Side-Chain Edits in a Minibinder Against a HicB-like Antitoxin

The target is the HicB-like antitoxin of toxin-antitoxin system domain-containing protein, from Oscillospiraceae.

Target sequence: MKLVYPVIFTEDPAGGYMAYVPDLEINTQGEDLAEAIAMARDAMGLVGIDMEDDGKPFPAPSQHVDCPTGGIVSLVDVDLVAYRSS

Starting binder, the first parent sequence: EIIKFFIEVLKSNSPRIRRIFKKAIRRFIARVLSGSPREKLPKKTYSKIEDKLESNEDSLEALFEAIEEVEPNNKAIRKFVLHIALIVAPR

Every structure, contact and change in binding described here is computed, not measured.

I wonder if you could help me understand the effect of Lys79Ser/Arg91Gln on how well the binder recognises the target.

Prediction: Recognition suffers, and the parent sequence stays as it is. In the binder's last helix, Lys79 forms salt bridges with the target's Glu31 and Glu35; Ser79 reaches neither. In the tail, Arg91's salt bridge with the target's Glu25 gives way to light Gln91 contacts with Tyr20, Glu25 and Asn27. Losing the positive charge opposite Glu31 and Glu35 is a likely contributor, though the two edits are not separated.

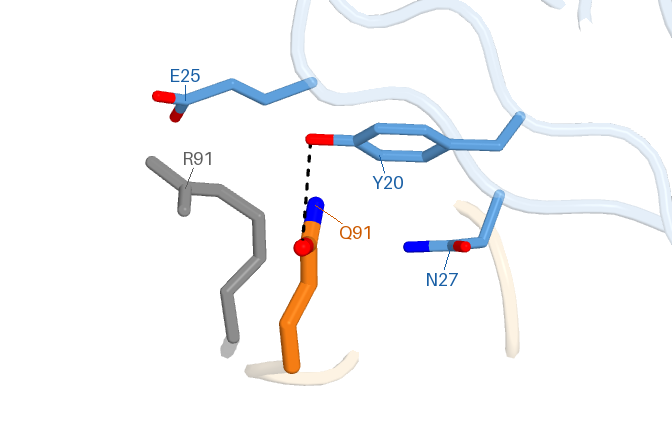
Close-up of Arg91Gln, with the old side chain gray, the new one orange and the target's Tyr20, Glu25 and Asn27 blue. Each close-up shows one of several predicted models, with close polar atoms joined by dashes; only those that persist from model to model count as bonds in the text.

Is Ala24Ile/Lys75Arg harmful or helpful to the complex with the target?

Prediction: Harmful, by a large margin, so neither edit is kept. Ala24, in the binder's second helix, packs against the target's Leu46, while Lys75, in the last helix, only grazes Glu31. The model finds no trustworthy placement for the variant, so there are no new contacts to read. Perhaps the bulkier Ile24 does not fit where a small alanine did, but Lys75Arg changes at the same time.

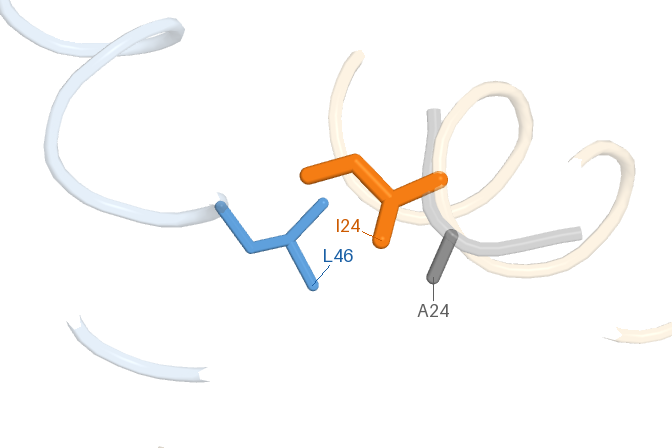
Close-up of Ala24Ile, the variant laid onto the earlier design's pose, with the target's Leu46.

When you have a moment, I would like to know how the Ile25Leu/Glu39Lys/Val88Ile variant compares with the parent sequence in its affinity for the target.

Prediction: It outperforms the parent sequence, and all three edits are carried forward. None of these positions, in the second helix, a loop and the last helix, touches the target before or after. Elsewhere, the binder's Lys23 gains packing on the target's Asp50, while Arg16 loses its salt bridge with Asp50 and Lys79 its packing on Glu31. These shifts do not explain the gain.

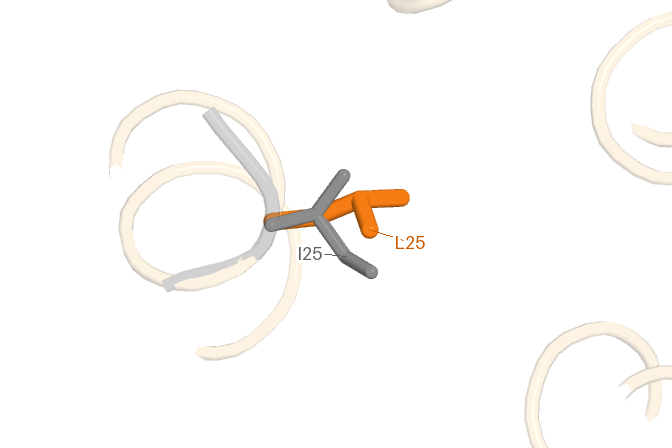
Close-up of Ile25Leu, with no target residue close enough to be drawn.

Is binding to the target enhanced by the Ile87Val/Pro90Asn variant?

Prediction: No, diminished, and the parent sequence stands. Both residues lie in the last helix. Val87 keeps Ile87's backbone-to-backbone hydrogen bond with the target's Asn27 and its packing on Ala43. Pro90 touches nothing; Asn90 lightly meets Glu25 and Asn27. The binder's Leu86 loses packing on the target's Met18, although Arg16 and Arg27 gain salt bridges with Asp54 and Asp42. Valine's smaller side chain may fill the site less well, but the contacts leave this open.

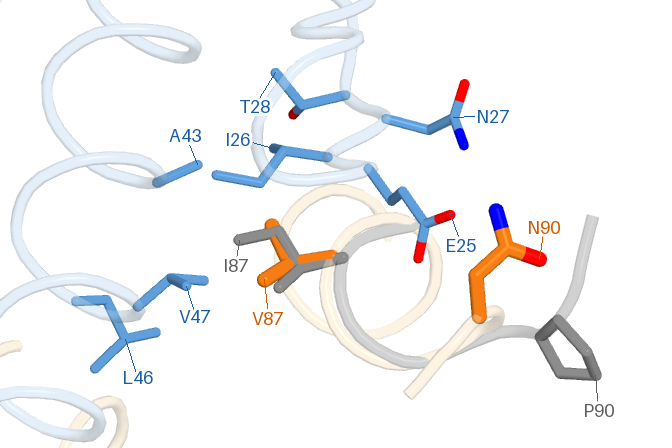
Close-up of Ile87Val/Pro90Asn, with target residues including Glu25, Asn27, Ala43 and Val47.

I wonder if you could help me understand the effect of Arg19Tyr/Ile87Arg on how well the binder recognises the target.

Prediction: Recognition suffers badly, and neither edit is kept. In the parent sequence, Arg19 of the second helix forms salt bridges with the target's Asp50 and Asp54, and Ile87 of the last helix packs on Ala43. The variant has no reliable predicted pose. Tyr19 lacks the positive charge that suits those aspartates, and Arg87 puts a charge where a nonpolar side chain sat; either could plausibly contribute.

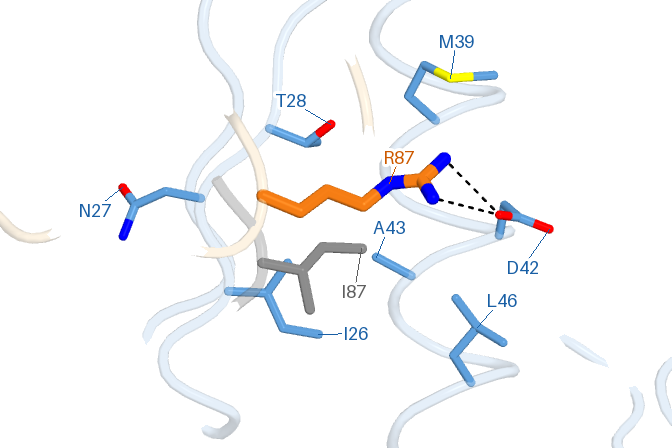
Close-up of Ile87Arg, with target residues including Asn27, Thr28, Ala43 and Leu46.

Is Arg19Asn/Leu86Phe harmful or helpful to the complex with the target?

Prediction: Harmful, and strongly so; the parent sequence is unchanged. Arg19 again gives up its charge opposite the target's Asp50 and Asp54, this time to a shorter, neutral asparagine. Leu86, in the last helix, packs on the target's Met18, Asn27, Thr28 and Gln29 before the edit. No dependable pose emerges afterwards, so the fate of those contacts is unknown. The lost charge is a reasonable suspect, but the larger Phe86 cannot be cleared.

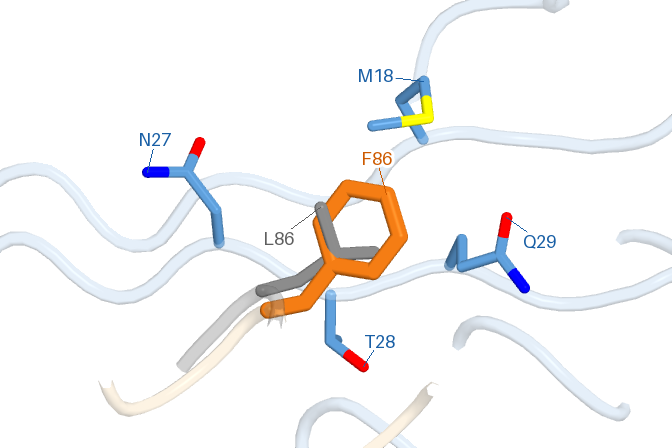
Close-up of Leu86Phe, with the target's Met18, Asn27, Thr28 and Gln29.

When you have a moment, I would like to know how the Lys23Asn/Arg27Tyr variant compares with the parent sequence in its affinity for the target.

Prediction: It falls far short of the parent sequence and is set aside. Both edits are in the second helix. Lys23 forms salt bridges with the target's Asp50 and Asp53 and packs on Ile49; Arg27 hydrogen-bonds to Tyr83 and Ser86. The variant yields no pose worth trusting. Removing two positive charges from a helix that faces acidic residues probably hurts, though the share of each edit is unknown.

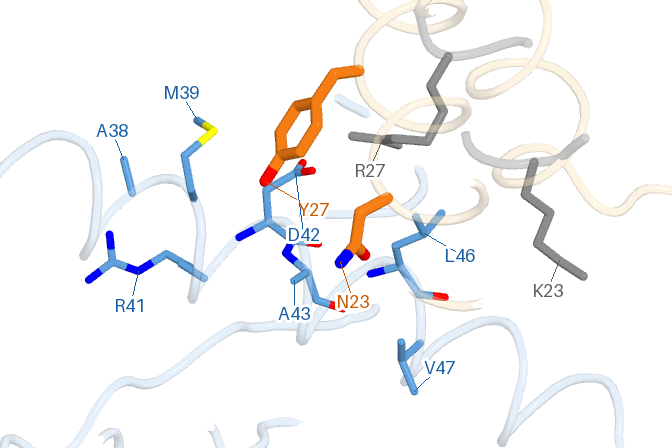
Close-up of Lys23Asn/Arg27Tyr, the variant laid onto the earlier design's pose, with target residues including Met39, Asp42, Ala43 and Leu46.

Is binding to the target enhanced by the Leu82Glu/Leu86Phe variant?

Prediction: No, greatly diminished, and neither edit is kept. Both positions are in the last helix. Leu82 packs on the target's Gln29, whereas Glu82 has no steady contact. Phe86 retains all of Leu86's packing partners. Nearby, the binder's Lys79 loses its salt bridge with Glu31, and His83 its packing on Thr28 and Ala43. The likelier culprit is the charged glutamate replacing a nonpolar leucine, but the pair is not separated.

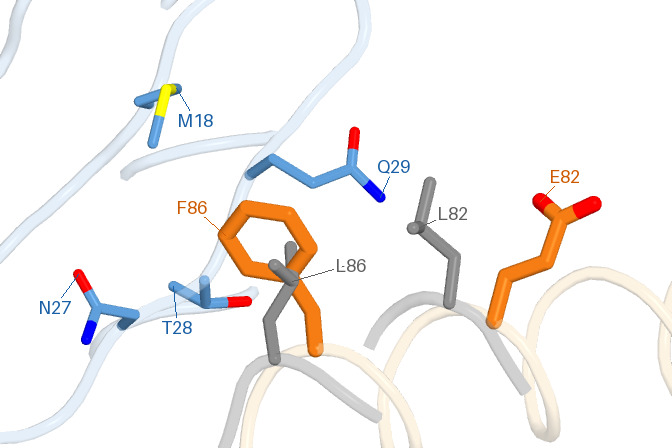
Close-up of Leu82Glu/Leu86Phe, with the target's Met18, Asn27, Thr28 and Gln29.

I wonder if you could help me understand the effect of Tyr46Glu/Pro90Asn on how well the binder recognises the target.

Prediction: Recognition improves, and both edits join the parent sequence. Position 46, in the third helix, has no target contact before or after; Asn90, near the end of the last helix, brushes the target's Asn27 where Pro90 touched nothing. Elsewhere, the binder's Arg27 gains a salt bridge with Asp42, and Arg91 hydrogen-bonds to the backbone of Leu24 and packs on Val47. Those arginine contacts may help, though why they follow from these edits is unclear.

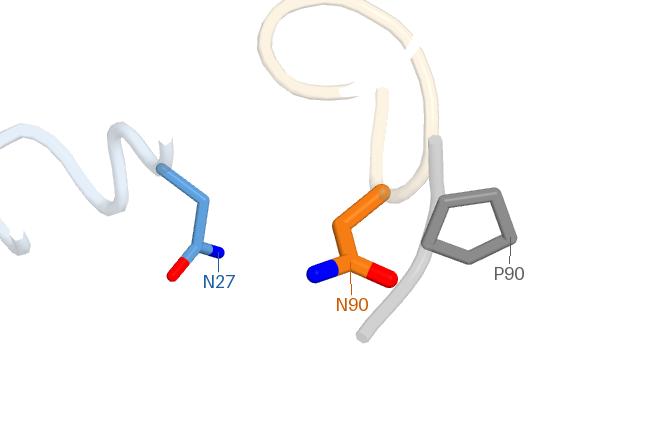
Close-up of Pro90Asn, with the target's Asn27.

Is Arg16Met/Arg31Lys/Lys79Ala harmful or helpful to the complex with the target?

Prediction: Harmful, to a large degree, so the parent sequence holds. Arg16, in the second helix, has a salt bridge with the target's Asp50 despite sitting near the like-charged Lys56; Met16 merely grazes Asp50. Position 31, in the same helix, makes no contact either way. Ala79 loses the salt bridges with Glu31 and Glu35. Giving up positive charge opposite acidic residues at two sites is a plausible cause.

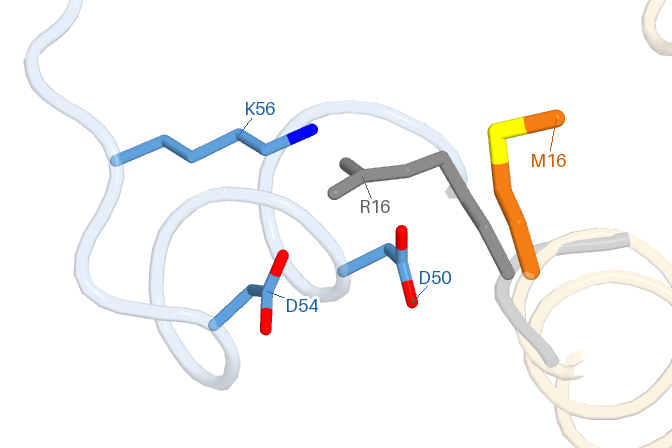
Close-up of Arg16Met, with the target's Asp50, Asp54 and Lys56.

When you have a moment, I would like to know how the Arg19Asn/Leu82Ser variant compares with the parent sequence in its affinity for the target.

Prediction: It falls well short of the parent sequence, and neither edit is kept. Asn19 no longer reaches the target's Asp50 or Asp54, and Ser82 loses Leu82's packing on Gln29. The damage spreads: the binder's Lys23 loses its salt bridge with Asp50, and Ile87 its backbone hydrogen bond with Asn27. A lost charge in one helix and a lost nonpolar side chain in the other both fit the result.

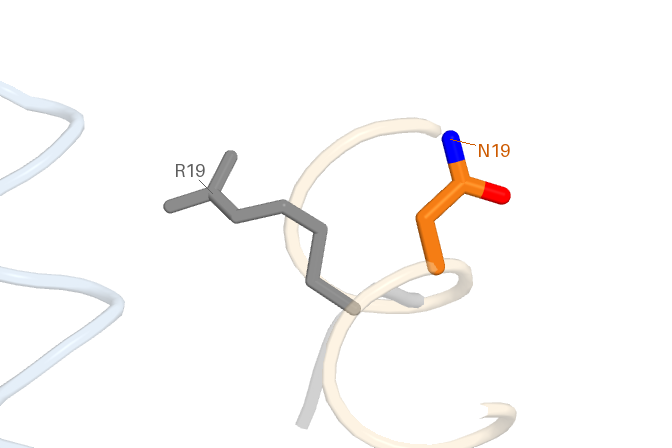
Close-up of Arg19Asn, the old binder laid onto the new pose, with no target residue close enough to be drawn.

Is binding to the target enhanced by the Arg19Tyr/Arg31Gln/Leu82Glu variant?

Prediction: No, heavily diminished, and the parent sequence remains. Tyr19 makes a hydrogen bond to the target's Asp53 but replaces Arg19's salt bridges with Asp50 and Asp54. Glu82 only skims Gln29, and position 31 stays out of contact. The binder's Lys23 also loses its salt bridges with Asp50 and Asp53. One neutral hydrogen bond is probably a poor exchange for arginine's charge, though Leu82Glu may contribute too.

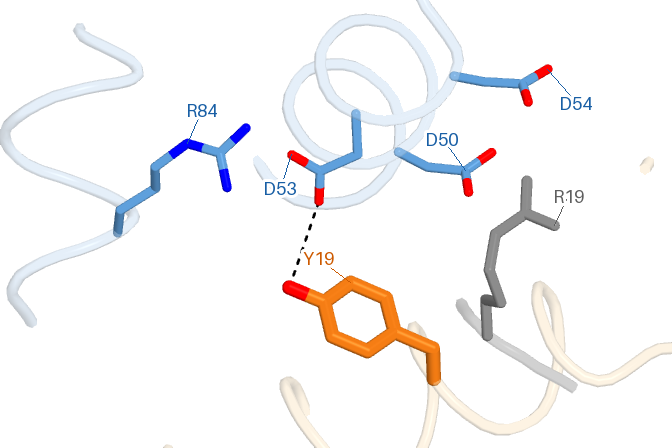
Close-up of Arg19Tyr, with the target's Asp50, Asp53, Asp54 and Arg84.

I wonder if you could help me understand the effect of Arg16Lys/Lys23Arg on how well the binder recognises the target.

Prediction: Recognition suffers severely, and neither edit is kept. Yet both swaps preserve positive charge. Lys16 keeps the salt bridge with the target's Asp50 and the proximity to Lys56. Arg23 still packs on Ile49 and pairs with Asp53, but loses its salt bridge with Asp50 and comes near the like-charged Arg84. The binder's Lys75 even gains a salt bridge with Glu31. These contacts do not account for so large a drop.

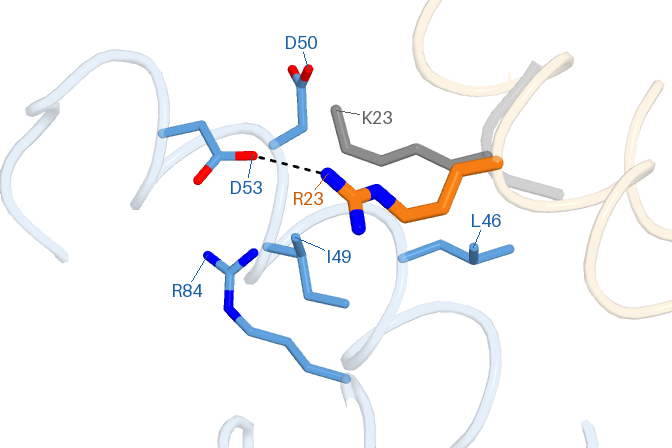
Close-up of Lys23Arg, with the target's Leu46, Ile49, Asp50, Asp53 and Arg84.

Is Glu50Asp/Arg91Gln harmful or helpful to the complex with the target?

Prediction: Helpful, and both edits enter the parent sequence. Position 50, in the third helix, never touches the target. In the tail, Gln91 keeps what Arg91 was doing here: hydrogen bonds to the backbone of the target's Leu24 and Glu25, and packing on Val47. Evidently a neutral polar side chain can make these contacts. The binder's Arg19 gains packing on Asp50, while Arg27 loses its salt bridge with Asp42. The source of the gain is not obvious.

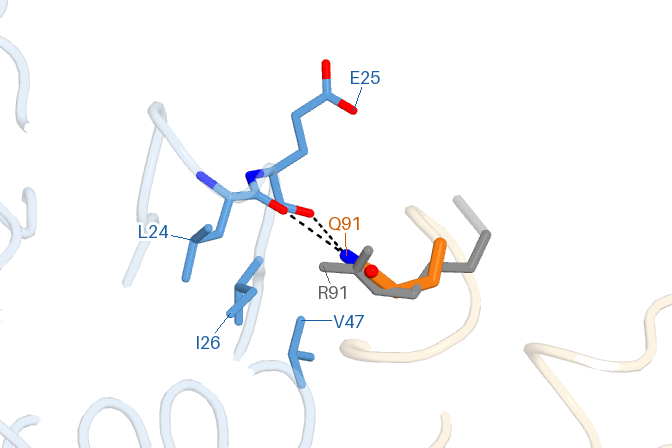
Close-up of Arg91Gln, with the target's Leu24, Glu25, Ile26 and Val47.

When you have a moment, I would like to know how the Glu71Leu/Lys79Ser/Ile87Val variant compares with the parent sequence in its affinity for the target.

Prediction: It falls short of the parent sequence, which is retained. Position 71, in a loop, has no target contact. Ser79 loses the salt bridges with the target's Glu31 and Glu35. Val87 keeps the backbone hydrogen bond with Asn27 and the packing on Ala43, although neighbouring Leu86 no longer packs on Asn27. The missing charge at position 79 is the clearest loss, but three edits change together.

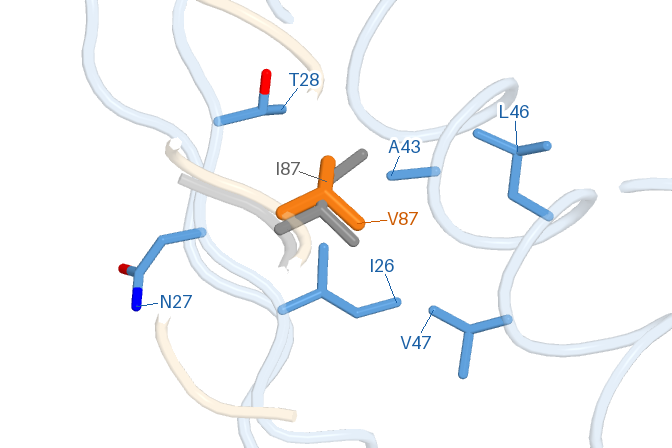
Close-up of Ile87Val, with target residues including Asn27, Thr28, Ala43 and Val47.

Is binding to the target enhanced by the Arg16His/Arg27Tyr variant?

Prediction: No, sharply diminished, and neither edit is kept. His16 has a hydrogen bond to the target's Asp50 in place of Arg16's salt bridge. Tyr27 packs on Ile49, Tyr83 and Arg84 but loses Arg27's hydrogen bonds to Tyr83 and Ser86. The binder's Gln91 also loses its contacts with Leu24 and Val47. Tyrosine's added packing apparently does not make up for the polar contacts lost.

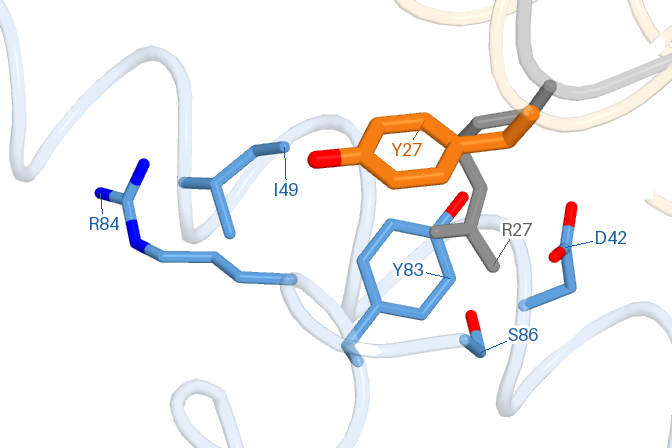
Close-up of Arg27Tyr, with the target's Asp42, Ile49, Tyr83, Arg84 and Ser86.

I wonder if you could help me understand the effect of Phe6Ala/Arg16Lys/Lys79Ser on how well the binder recognises the target.

Prediction: Recognition suffers greatly, and the parent sequence stays. Phe6, in the first helix, does not touch the target; Arg16 pairs with the target's Asp50, and Lys79 with Glu31 and Glu35. With no credible pose for the variant, its contacts cannot be compared. Losing the charge at position 79 may well contribute, but the effects of the three edits cannot be told apart.

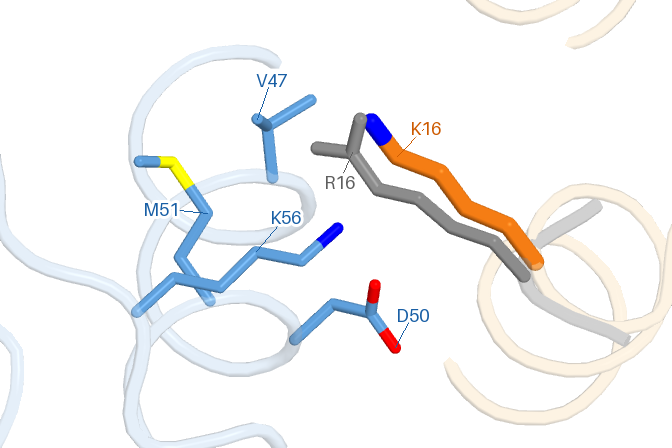
Close-up of Arg16Lys, with the target's Val47, Asp50, Met51 and Lys56.

Is Glu8Lys/Arg16Val/Lys23Arg harmful or helpful to the complex with the target?

Prediction: Harmful, again by a wide margin, and no edit is kept. Position 8, in the first helix, is out of contact. Val16 only brushes the target's Asp50 and Lys56, and Arg23 keeps Ile49 and Asp53 but not Asp50. The binder's Ile20 loses packing on Leu46, and Gln91 its contacts with Leu24 and Val47. A neutral valine cannot pair with Asp50, which probably matters.

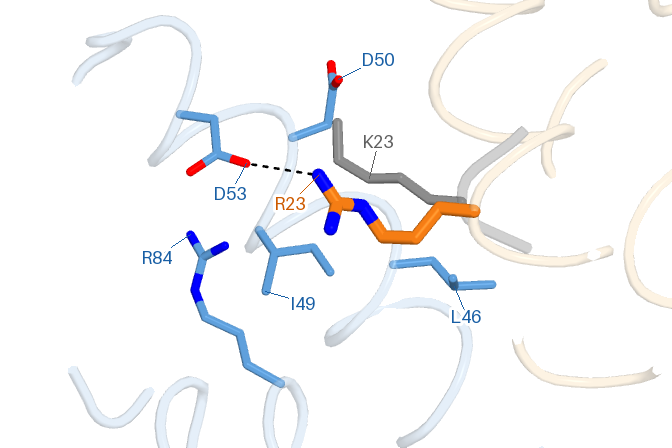
Close-up of Lys23Arg, with the target's Leu46, Ile49, Asp50, Asp53 and Arg84.

When you have a moment, I would like to know how the Lys23Arg/Ile84Met variant compares with the parent sequence in its affinity for the target.

Prediction: It matches the parent sequence closely, so neither edit is carried forward. Arg23 keeps its packing on the target's Ile49 and its salt bridge with Asp53, loses Asp50, and sits near Arg84. Position 84, in the last helix, lightly touches Leu46 with either side chain. Arginine seems an acceptable stand-in for lysine here, presumably because the positive charge remains.

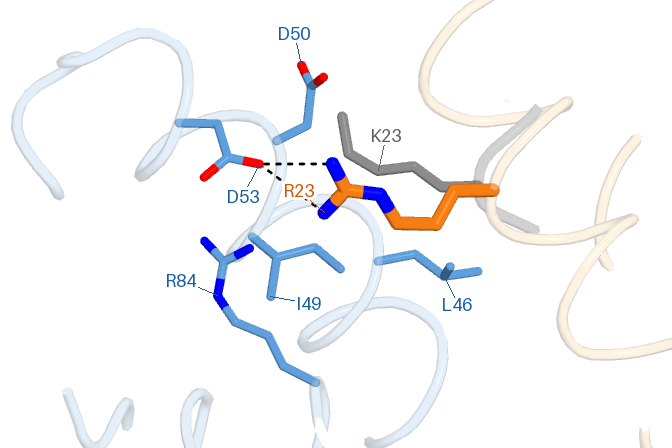
Close-up of Lys23Arg, with the target's Leu46, Ile49, Asp50, Asp53 and Arg84.

The overall best is therefore the Glu50Asp/Arg91Gln variant, which also carries Ile25Leu, Glu39Lys, Val88Ile, Tyr46Glu and Pro90Asn. It is predicted to bind far better than the starting binder.

Final binder sequence: EIIKFFIEVLKSNSPRIRRIFKKALRRFIARVLSGSPRKKLPKKTESKIDDKLESNEDSLEALFEAIEEVEPNNKAIRKFVLHIALIIANQ

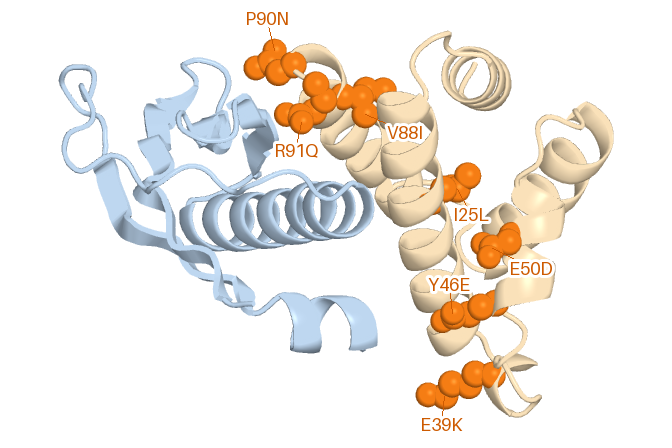
The whole final complex, with the target pale blue, the binder pale orange and the side chains that differ from the start shown as orange spheres.

What does this target want from a binder? The predictions favor a positively charged second helix facing the target's Asp50, Asp53 and Asp54. Keep arginine at 19: Tyr and Asn both appear only in variants that fall far behind. Keep arginine at 16 too, where even lysine accompanies large losses. Position 23 seems to accept lysine or arginine. Arg27 is best left to hydrogen-bond with Tyr83 and Ser86; tyrosine fares badly there in both pairings. Position 24 favors a small side chain beside Leu46, though that rests on one paired test.

In the last helix, keep Lys79 opposite Glu31 and Glu35, since every variant with Ser or Ala there loses ground. Keep Leu82 nonpolar against Gln29, and avoid Glu or Ser. Leu86 and Ile87 also look worth keeping: Phe86 and Val87 appear only in weaker variants, even where their contacts survive, and Arg87 only in a much weaker one. At the tail, Gln91 can serve through the backbone of Leu24 and Glu25, although the same edit sat in a losing pair in the starting binder.

Nearly all these edits were tested in combination, so the lessons are leanings rather than proofs. The predicted gains all came with edits mostly away from the interface, for reasons the contacts do not show. The predictions therefore favor leaving the charged and nonpolar contact residues alone and exploring the positions around them.